# Mutating a helical minibinder against a NIPSNAP protein

The target is a NIPSNAP protein from Acidobacteriaceae, possibly one domain of it: MTDHEVTPTITRRSALTGLGAAAVLPMLMGAARGGATAGVGPETVYELRIYHCNDGKLPPLLERFKKREVKIFERLGMHPVAFWTSLEAPDAGQTLTYMLRHPSREAMDAAWKAFSADPEWLVVKAETEKNGALVAKHDHMYLKLTDFSLAP

The starting design is a 75-residue minibinder with two helices: SEEEHMSEEQREEQIMEIKEMIEIVKIAMDIIKSMIKKAKKKGDKEALKELKEALEFAKEALEELEEILEEVINQ

Computed backbone of the complex, before any changes:
């Protein structure tokens, strides 16, 4: 069973043991706001994520993203590129696909560590999942923008 | 219906997860309190203001998590 924490390789227990003074401050203060427009360069990582919901849970997941989760991503420097739902079965009505942009792999790893321990996120996750988890599993890919892309 | 009621096993799992979230927030609060003491000693007024705001935010999150925990316990 995959861990529902959204961090790429870090379990909840690993996040607890990795917390230090330097890691806590940025996630609580939203320190990444100043870098949002400079964002695409040779170290830029795009991250595609696909959430597969438990039955009936896509609508509350979309609500959570719309009301709270996207703003938390922005506060932590995880630039949201786009969010999609699927048009065709079996994924229609079941999946949320989305893309984030990060300045580097190191920044991405740090941001997910901060996200997994962010008090606002923890409240949002607990509140929205008090009657059961929304997401059953997720997939992800790390991507580099090609030189022929119109930059998102 | 099954969508409206968690099994006892699912409810106990949610309780454990929320308790872990509470512990994460408590650890973060302890770290912030330590940083506040350092900022006071250095006279760093900008850091002190930001750290106090972060501490207040974490206290509010803790209270909300405790309320949610009580809701899940009493389902």
């Amino acid at each position: 069973m995959t861990d529902h924490e959204v961090t790429p390789t870090i379990t909840r227990r690993s996040a607890l043991t990795g917390l230090g003074a330097a890691a806590v401050l940025p996630m609580l203060m939203g320190a990444a706001r100043g870098g949002a427009t400079a964002g695409v360069g040779p170290e830029t990582v795009y991250e595609l994520r696909i959430y597969h919901c438990n039955d009936g849970k896509l609508p509350p997941l979309l609500e959570r993203f719309k009301k709270r989760e996207v703003k938390i991503f922005e506060r932590l420097g995880m630039h949201p590129v786009a969010f999609w739902t699927s048009l065709e079965a079996p994924d229609a009505g079941q999946t949320l696909t989305y893309m984030l942009r990060h300045p580097s792999r190191e920044a991405m790893d740090a941001a997910w560590k901060a996200f997994s321990a962010d008090p606002e996120w923890l409240v949002v996750k607990a509140e929205t999942e008090k009657n059961g988890a929304l997401v059953a599993k997720h997939d992800h890919m790390y991507l580099k923008l090609t030189d022929f892309s119109l930059a998102p | 219906s099954e969508e409206e009621h968690m099994s006892e096993e699912q409810r106990e799992e949610q309780i454990m997860e929320i308790k872990e979230m509470i512990e994460i927030v408590k650890i973060a609060m302890d770290i912030i309190k330590s940083m506040i003491k350092k900022a006071k000693k250095k006279g760093d007024k900008e850091a002190l203001k930001e750290l106090k705001e972060a501490l207040e935010f974490a206290k509010e999150a803790l209270e909300e998590l405790e309320e949610i925990l009580e809701e899940v316990i009493n389902q």

The site combines two parts of the target. One is a helical stretch from Ser116 to Glu129, with a loop continuing through Lys130, Asn131 and Gly132. The other lies near the N-terminus and includes Arg12, Leu16, Leu25, Leu28 and Met29. All structures and binding outcomes here come from prediction, and none is measured.

Each step mutates the current lead, which at first is the starting design. Mutations carry forward only when the variant improves on that lead.

## The rim and the helix faces

Step 1. With lysine in place of Glu46, the binder is predicted to be equivalent to the current lead. The glutamate, on helix 2, has no lasting contact with the target. The lysine sits near target Arg33, a like charge, but any repulsion seems too weak to matter this far out on the rim.

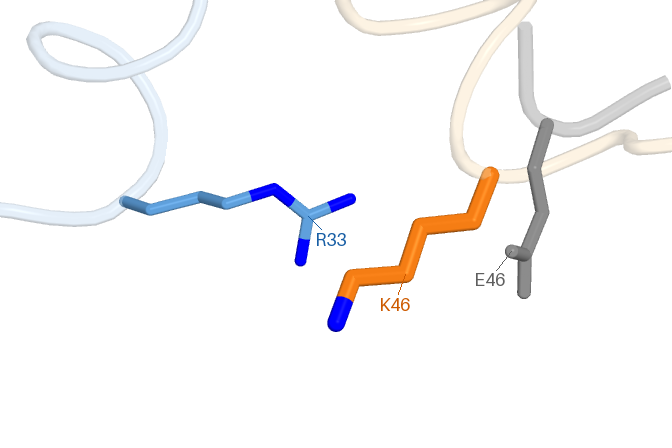
Lysine in place of Glu46 near target Arg33, with the old side chain gray, the new one orange and target residues blue. These views use one predicted model apiece and draw its polar contacts as dashes; only those that persist from model to model count as bonds in the text.

Step 2. With asparagine in place of both Ile31 and Ile68, the predicted interaction suffers badly. Ile31 on helix 1 lies against target Gly20, Ala21 and Val24, and Ile68 on helix 2 against target Ala126 and Glu127. The variant has no reliable bound structure. Losing nonpolar cover on both helices is a plausible cause, though either mutation could dominate.

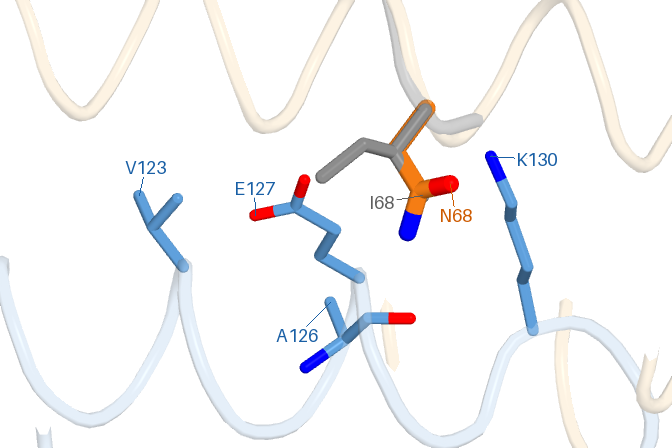
Asparagine in place of Ile68, laid onto the earlier pose, with target Val123, Ala126, Glu127 and Lys130.

Step 3. With glutamate in place of Met35 and leucine in place of Ala61, predicted binding falls far behind the current lead. Met35 on helix 1 touches target Leu25, and Ala61 on helix 2 meets target Pro119. No convincing complex emerges. A charge beside the target leucine could be costly, as could extra bulk against the rigid proline ring.

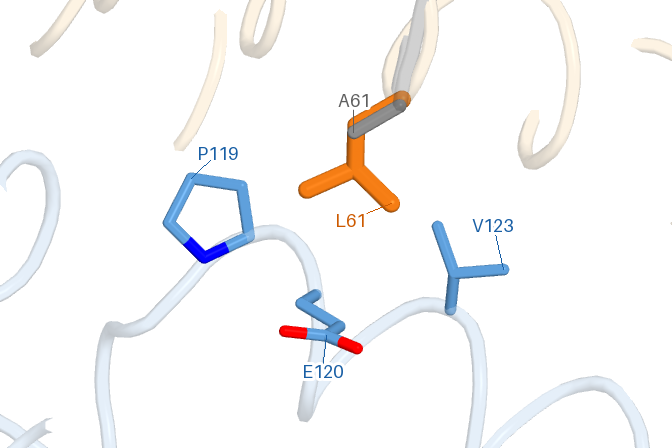
Leucine in place of Ala61, laid onto the earlier pose, with target Pro119, Glu120 and Val123.

Step 4. With leucine in place of Glu3, the binder is expected to perform like the current lead. This N-terminal loop position goes from having no regular partner to resting on target Asn131. A nonpolar contact between a probably mobile tail and a polar side chain may be worth little.

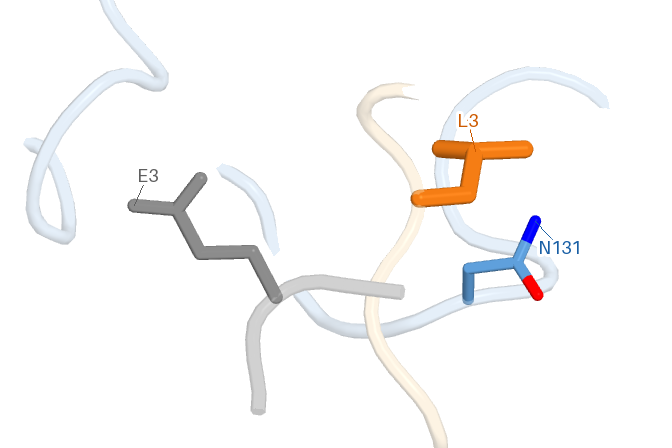
Leucine in place of Glu3 beside target Asn131, with the old binder laid onto the new pose.

## The nonpolar surfaces around target Leu122 and Leu25

Step 5. With tyrosine in place of Leu65 and isoleucine in place of Gln75, the modelled interaction suffers heavily. Leu65 on helix 2 fits against target Leu122 and Val123. Gln75, at the C-terminus, hydrogen-bonds to target Asn131 and the backbone of target Lys130. The variant cannot be placed with confidence. Tyrosine may crowd the first site and isoleucine's side chain cannot hydrogen-bond at the second, but their effects are not separated.

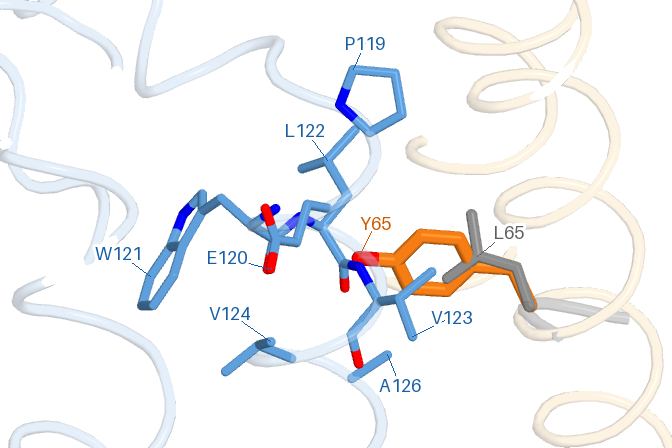
Tyrosine in place of Leu65, laid onto the earlier pose, with target residues including Pro119, Leu122 and Val123.

Step 6. With methionine in place of Leu51 and valine in place of Ala54, predicted binding trails the current lead. These helix 2 residues originally touch target Leu25 and Leu28, respectively. The variant docks differently, with Met51 lacking a stable partner and Val54 against target Glu120. The altered shapes may suit the leucine patch less well, even though both remain nonpolar.

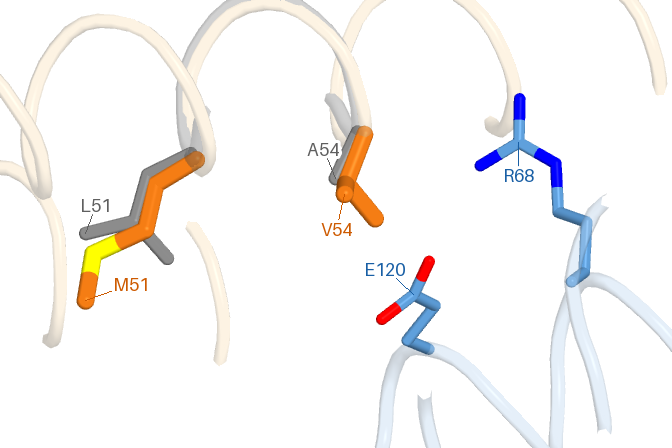
Valine in place of Ala54 and methionine in place of Leu51, with target Arg68 and Glu120 and the old binder laid onto the new pose.

Step 7. With proline in place of Leu65, the binder is predicted to be far inferior. No dependable pose remains to replace the leucine's fit on target Leu122 and Val123. Proline has a shorter reach and lacks the backbone NH that a helix needs, so it probably damages both the packing and helix 2 itself.

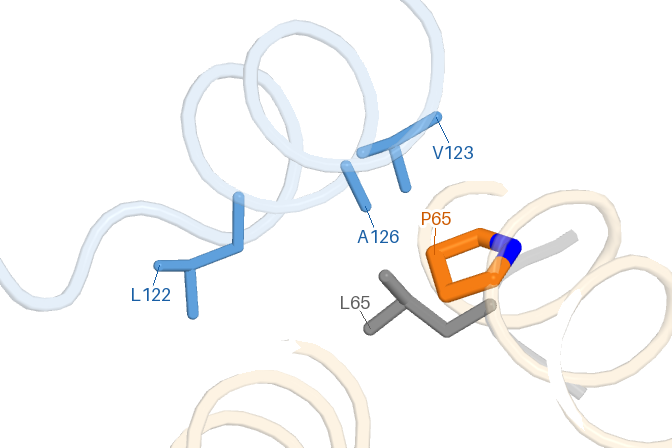
Proline in place of Leu65, laid onto the earlier pose, with target Leu122, Val123 and Ala126.

Step 8. With tryptophan in place of Met21 and aspartate in place of Leu51, the computed interaction suffers severely. Met21 on helix 1 nestles among target Leu122, Lys125 and Ala126, while Leu51 covers target Leu25. The variant's placement is uncertain. A rigid indole may not fit where flexible methionine does, and a carboxylate is a poor partner for leucine. Either could account for the loss.

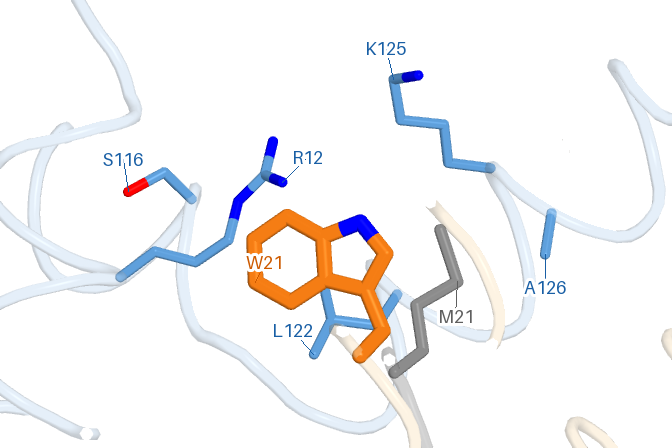
Tryptophan in place of Met21, with target Arg12, Ser116, Leu122, Lys125 and Ala126.

## Helix 1 and its partners across the site

Step 9. With asparagine in place of Ala28, predicted binding surpasses the current lead. The alanine, midway along helix 1, only grazes target Val24. Asparagine hydrogen-bonds to the backbone of target Ala117, while binder Ile31 loses its contact with target Ala21. The short amide probably helps by fixing helix 1 to a well-positioned backbone group. This variant becomes the current lead.

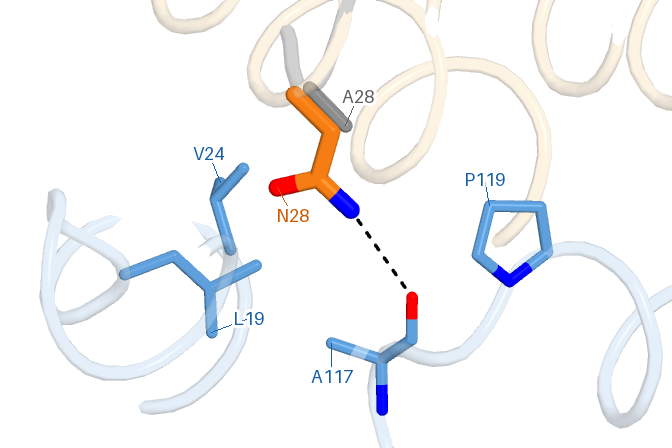
Asparagine in place of Ala28, with target Leu19, Val24, Ala117 and Pro119.

Step 10. With aspartate in place of Glu17 and glutamate in place of Ile31, the binder is predicted to be an equivalent one. In this lead, Glu17 on helix 1 only brushes target Lys125, and the shorter aspartate loses that touch. Glu31 rests on target Val24 as the isoleucine does, perhaps through its methylene groups. Neither original side chain appears essential here.

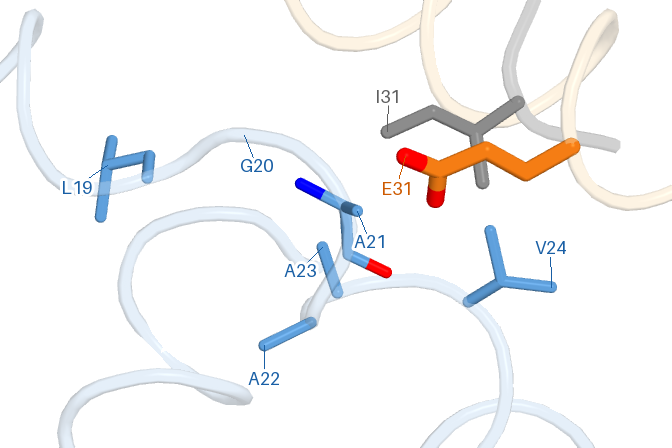
Glutamate in place of Ile31, with target Leu19 through Val24.

Step 11. With isoleucine in place of Glu3 and glutamine in place of Glu17, the predicted interaction is essentially unaffected. Ile3 gains a faint contact with target Asn131, and Gln17 gives up the faint one with target Lys125. Binder Ile31 shifts from target Val24 to Ala21. The result again suggests that the tail and the charge at position 17 contribute little.

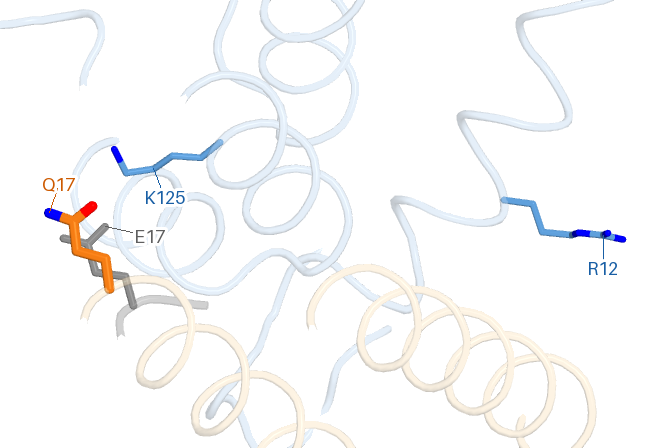
Glutamine in place of Glu17, with target Arg12 and Lys125.

Step 12. With tryptophan in place of Ile24 and tyrosine in place of Ala61, modelled binding trails the current lead by a wide margin. Ile24 on helix 1 bridges both parts of the site, touching target Leu16, Ala117 and Leu122, and Ala61 faces target Pro119. No trustworthy pose is found. Large rings at these close contacts could hold the helices off the target, though one alone might be responsible.

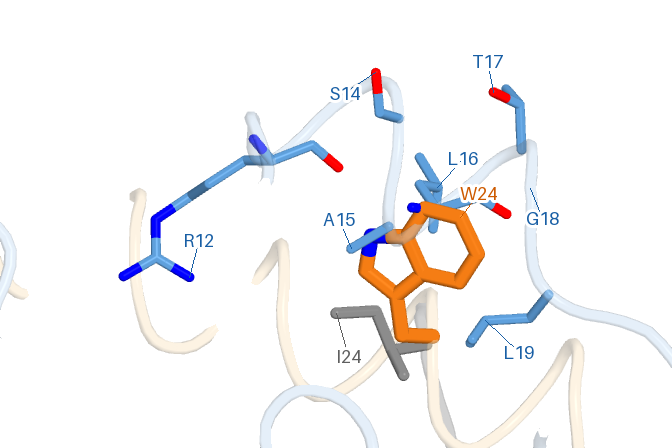
Tryptophan in place of Ile24, laid onto the earlier pose, with target residues including Arg12, Leu16 and Leu19.

Step 13. With lysine in place of Glu17 and valine in place of Ala61, the binder is expected to be much inferior. It has no well-defined position on the target. Lys17 might repel target Lys125, and branched Val61 might crowd target Pro119. All three enlargements of Ala61 accompany large losses, which suggests a tight space, but each comes with a second mutation.

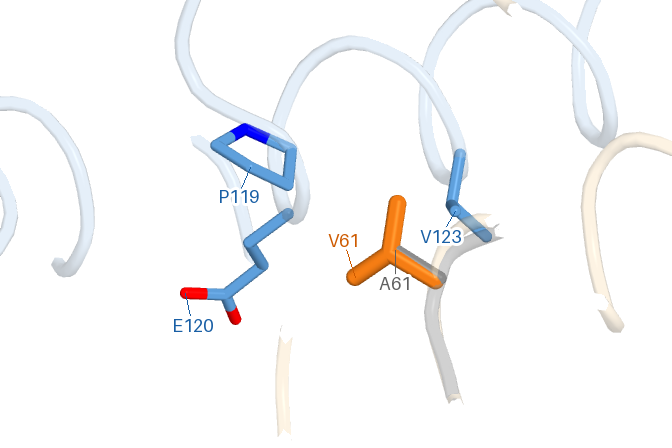
Valine in place of Ala61, laid onto the earlier pose, with target Pro119, Glu120 and Val123.

## Helix 2 and the C-terminus

Step 14. With arginine in place of Glu50 and lysine in place of Gln75, the computed interaction is about unchanged. On helix 2, the glutamate's contact with target Met29 gives way to arginine skimming target Leu28 and Met29. Lys75 keeps the hydrogen bonds to target Asn131 and the target Lys130 backbone, so another long polar side chain seems to serve equally well.

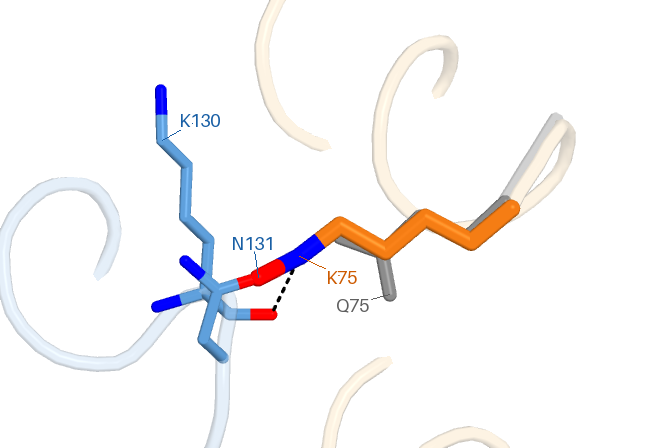
Lysine in place of Gln75, with target Lys130 and Asn131.

Step 15. With arginine in place of Phe57, predicted binding resembles that of the current lead. The phenylalanine on helix 2 lies over target Pro119 and Glu120, whereas the arginine lies against target Arg75, a like charge. Binder Ala58 now reaches target Pro119, but binder Val72 and Gln75 lose their contacts with target Lys130. These changes may offset one another, and the lead stays as it is.

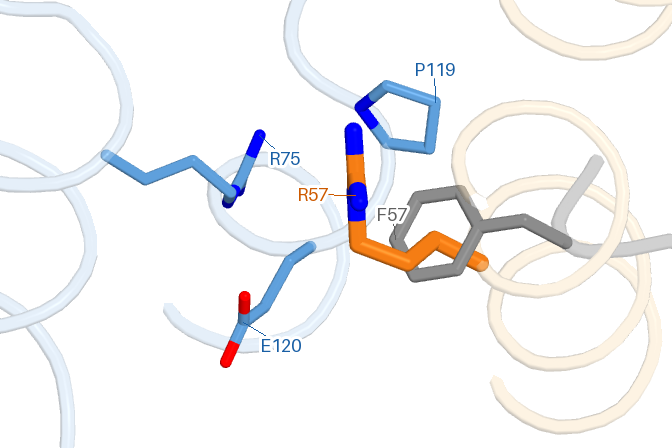
Arginine in place of Phe57, with target Arg75, Pro119 and Glu120.

Step 16. With arginine in place of Phe57 and asparagine in place of Ala58, the binder is predicted to be superior. Arg57 trades the ring's packing on target Pro119 and Glu120 for light touches on target Leu28 and Pro119. Asn58 settles against target Pro119, where the lead's alanine has no consistent contact. Since Arg57 alone is neutral, adding Asn58 makes the difference, probably by filling space beside the proline. Whether it needs Arg57 is untested. Both mutations join the current lead.

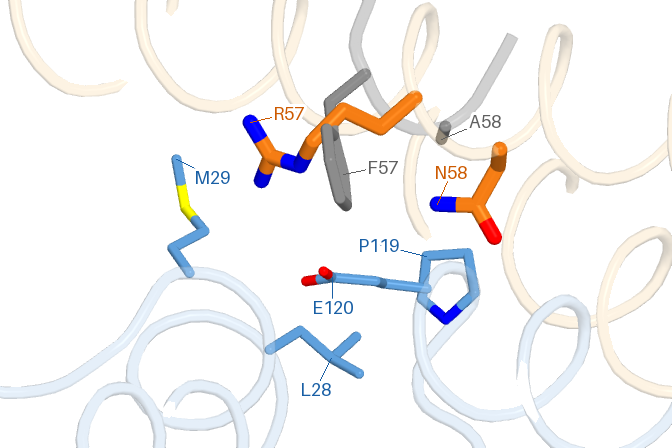
Arginine in place of Phe57 and asparagine in place of Ala58, with target Leu28, Met29, Pro119 and Glu120.

Step 17. With asparagine in place of Glu64, the predicted interaction holds steady. Both side chains pack against target Val123 from helix 2. Asparagine also removes a negative charge near target Glu127, but that repulsion seems minor, perhaps because water screens it.

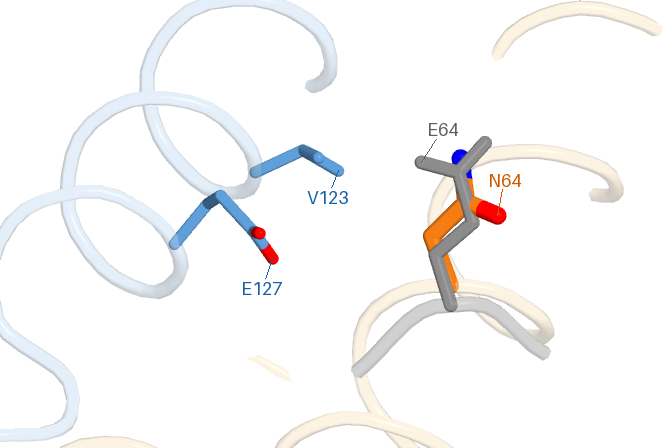
Asparagine in place of Glu64, with target Val123 and Glu127.

## The face toward the target's N-terminal segment

Step 18. With aspartate in place of Ile27 and arginine in place of Glu53, modelled binding resembles that of the current lead. Ile27 on helix 1 touches target Leu16, while the aspartate just reaches target Arg13. Position 53 on helix 2 stays clear of the target either way, and binder Met35 picks up target Val24. The Leu16 contact appears replaceable.

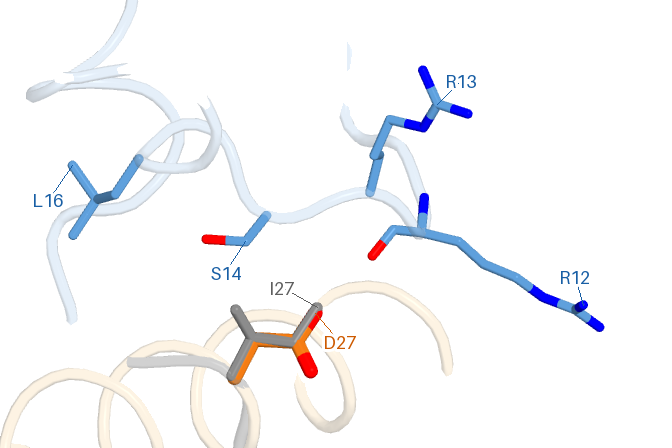
Aspartate in place of Ile27, with target Arg12, Arg13, Ser14 and Leu16.

Step 19. With asparagine in place of Met6 and valine in place of Met35, the binder is expected to be equivalent. In the N-terminal loop, Asn6 gives up methionine's contacts with target Asn131 and Gly132. Val35 keeps the contact with target Leu25. Binder Asn28 and Ile31 now touch target Leu28, and binder Leu51 touches target Met29, which may compensate for the loosened tail. The lead is unchanged.

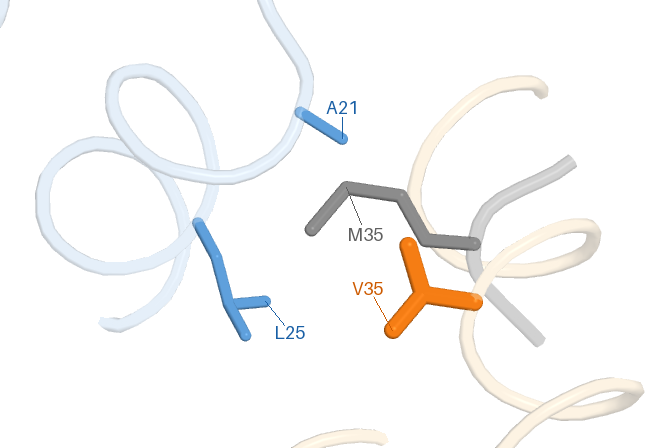
Valine in place of Met35, with target Ala21 and Leu25.

## What this target wants from a binder

The best design is the lead from step 16, with Asn28, Arg57 and Asn58. It has a confidently modelled interface and is predicted to bind far better than the starting design.

Its sequence is: SEEEHMSEEQREEQIMEIKEMIEIVKINMDIIKSMIKKAKKKGDKEALKELKEALERNKEALEELEEILEEVINQ

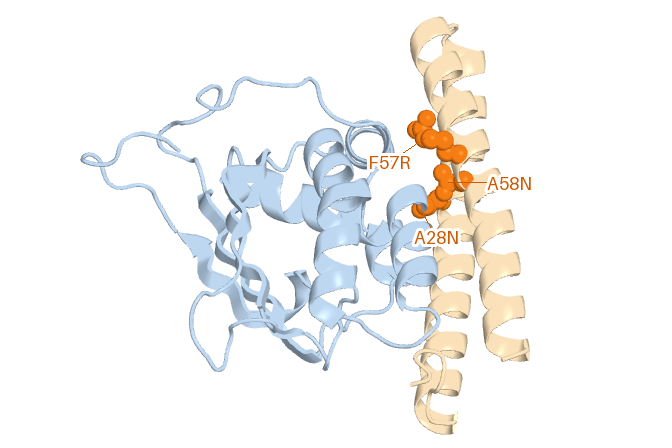
The final complex, with the target pale blue, the binder pale orange and side chains that differ from the start as orange spheres.

The predictions favor a close nonpolar fit along the target helix from Ala117 to Ala126. Binder Met21, Ile24, Leu65 and Ile68 supply it with aliphatic or flexible side chains, and small Ala61 lies against target Pro119. Around this core, the gains come from short amides: binder Asn28 hydrogen-bonds to the target Ala117 backbone, and binder Asn58, alongside Arg57, packs against target Pro119.

Polar contacts border the core. Binder Glu20 and Glu71 pair with target Arg12 and Lys130, and binder Gln14 bonds to the target Glu129 backbone, though none of these is tested by mutation. Glutamine or lysine at binder position 75 holds the target loop, and methionine or valine at 35 covers target Leu25. Binder positions 3, 6, 27, 31, 46, 50, 53 and 64 each accept a change of chemistry with little predicted effect, as does 17 with aspartate or glutamine.

The predictions argue most directly against proline at binder position 65. They also disfavor aromatic rings at 21, 24 and 65, anything larger than alanine at 61, asparagine at 68, acids at 35 and 51, and reshaping 51 and 54 together. Those warnings rest on paired mutations, so the share of each remains uncertain.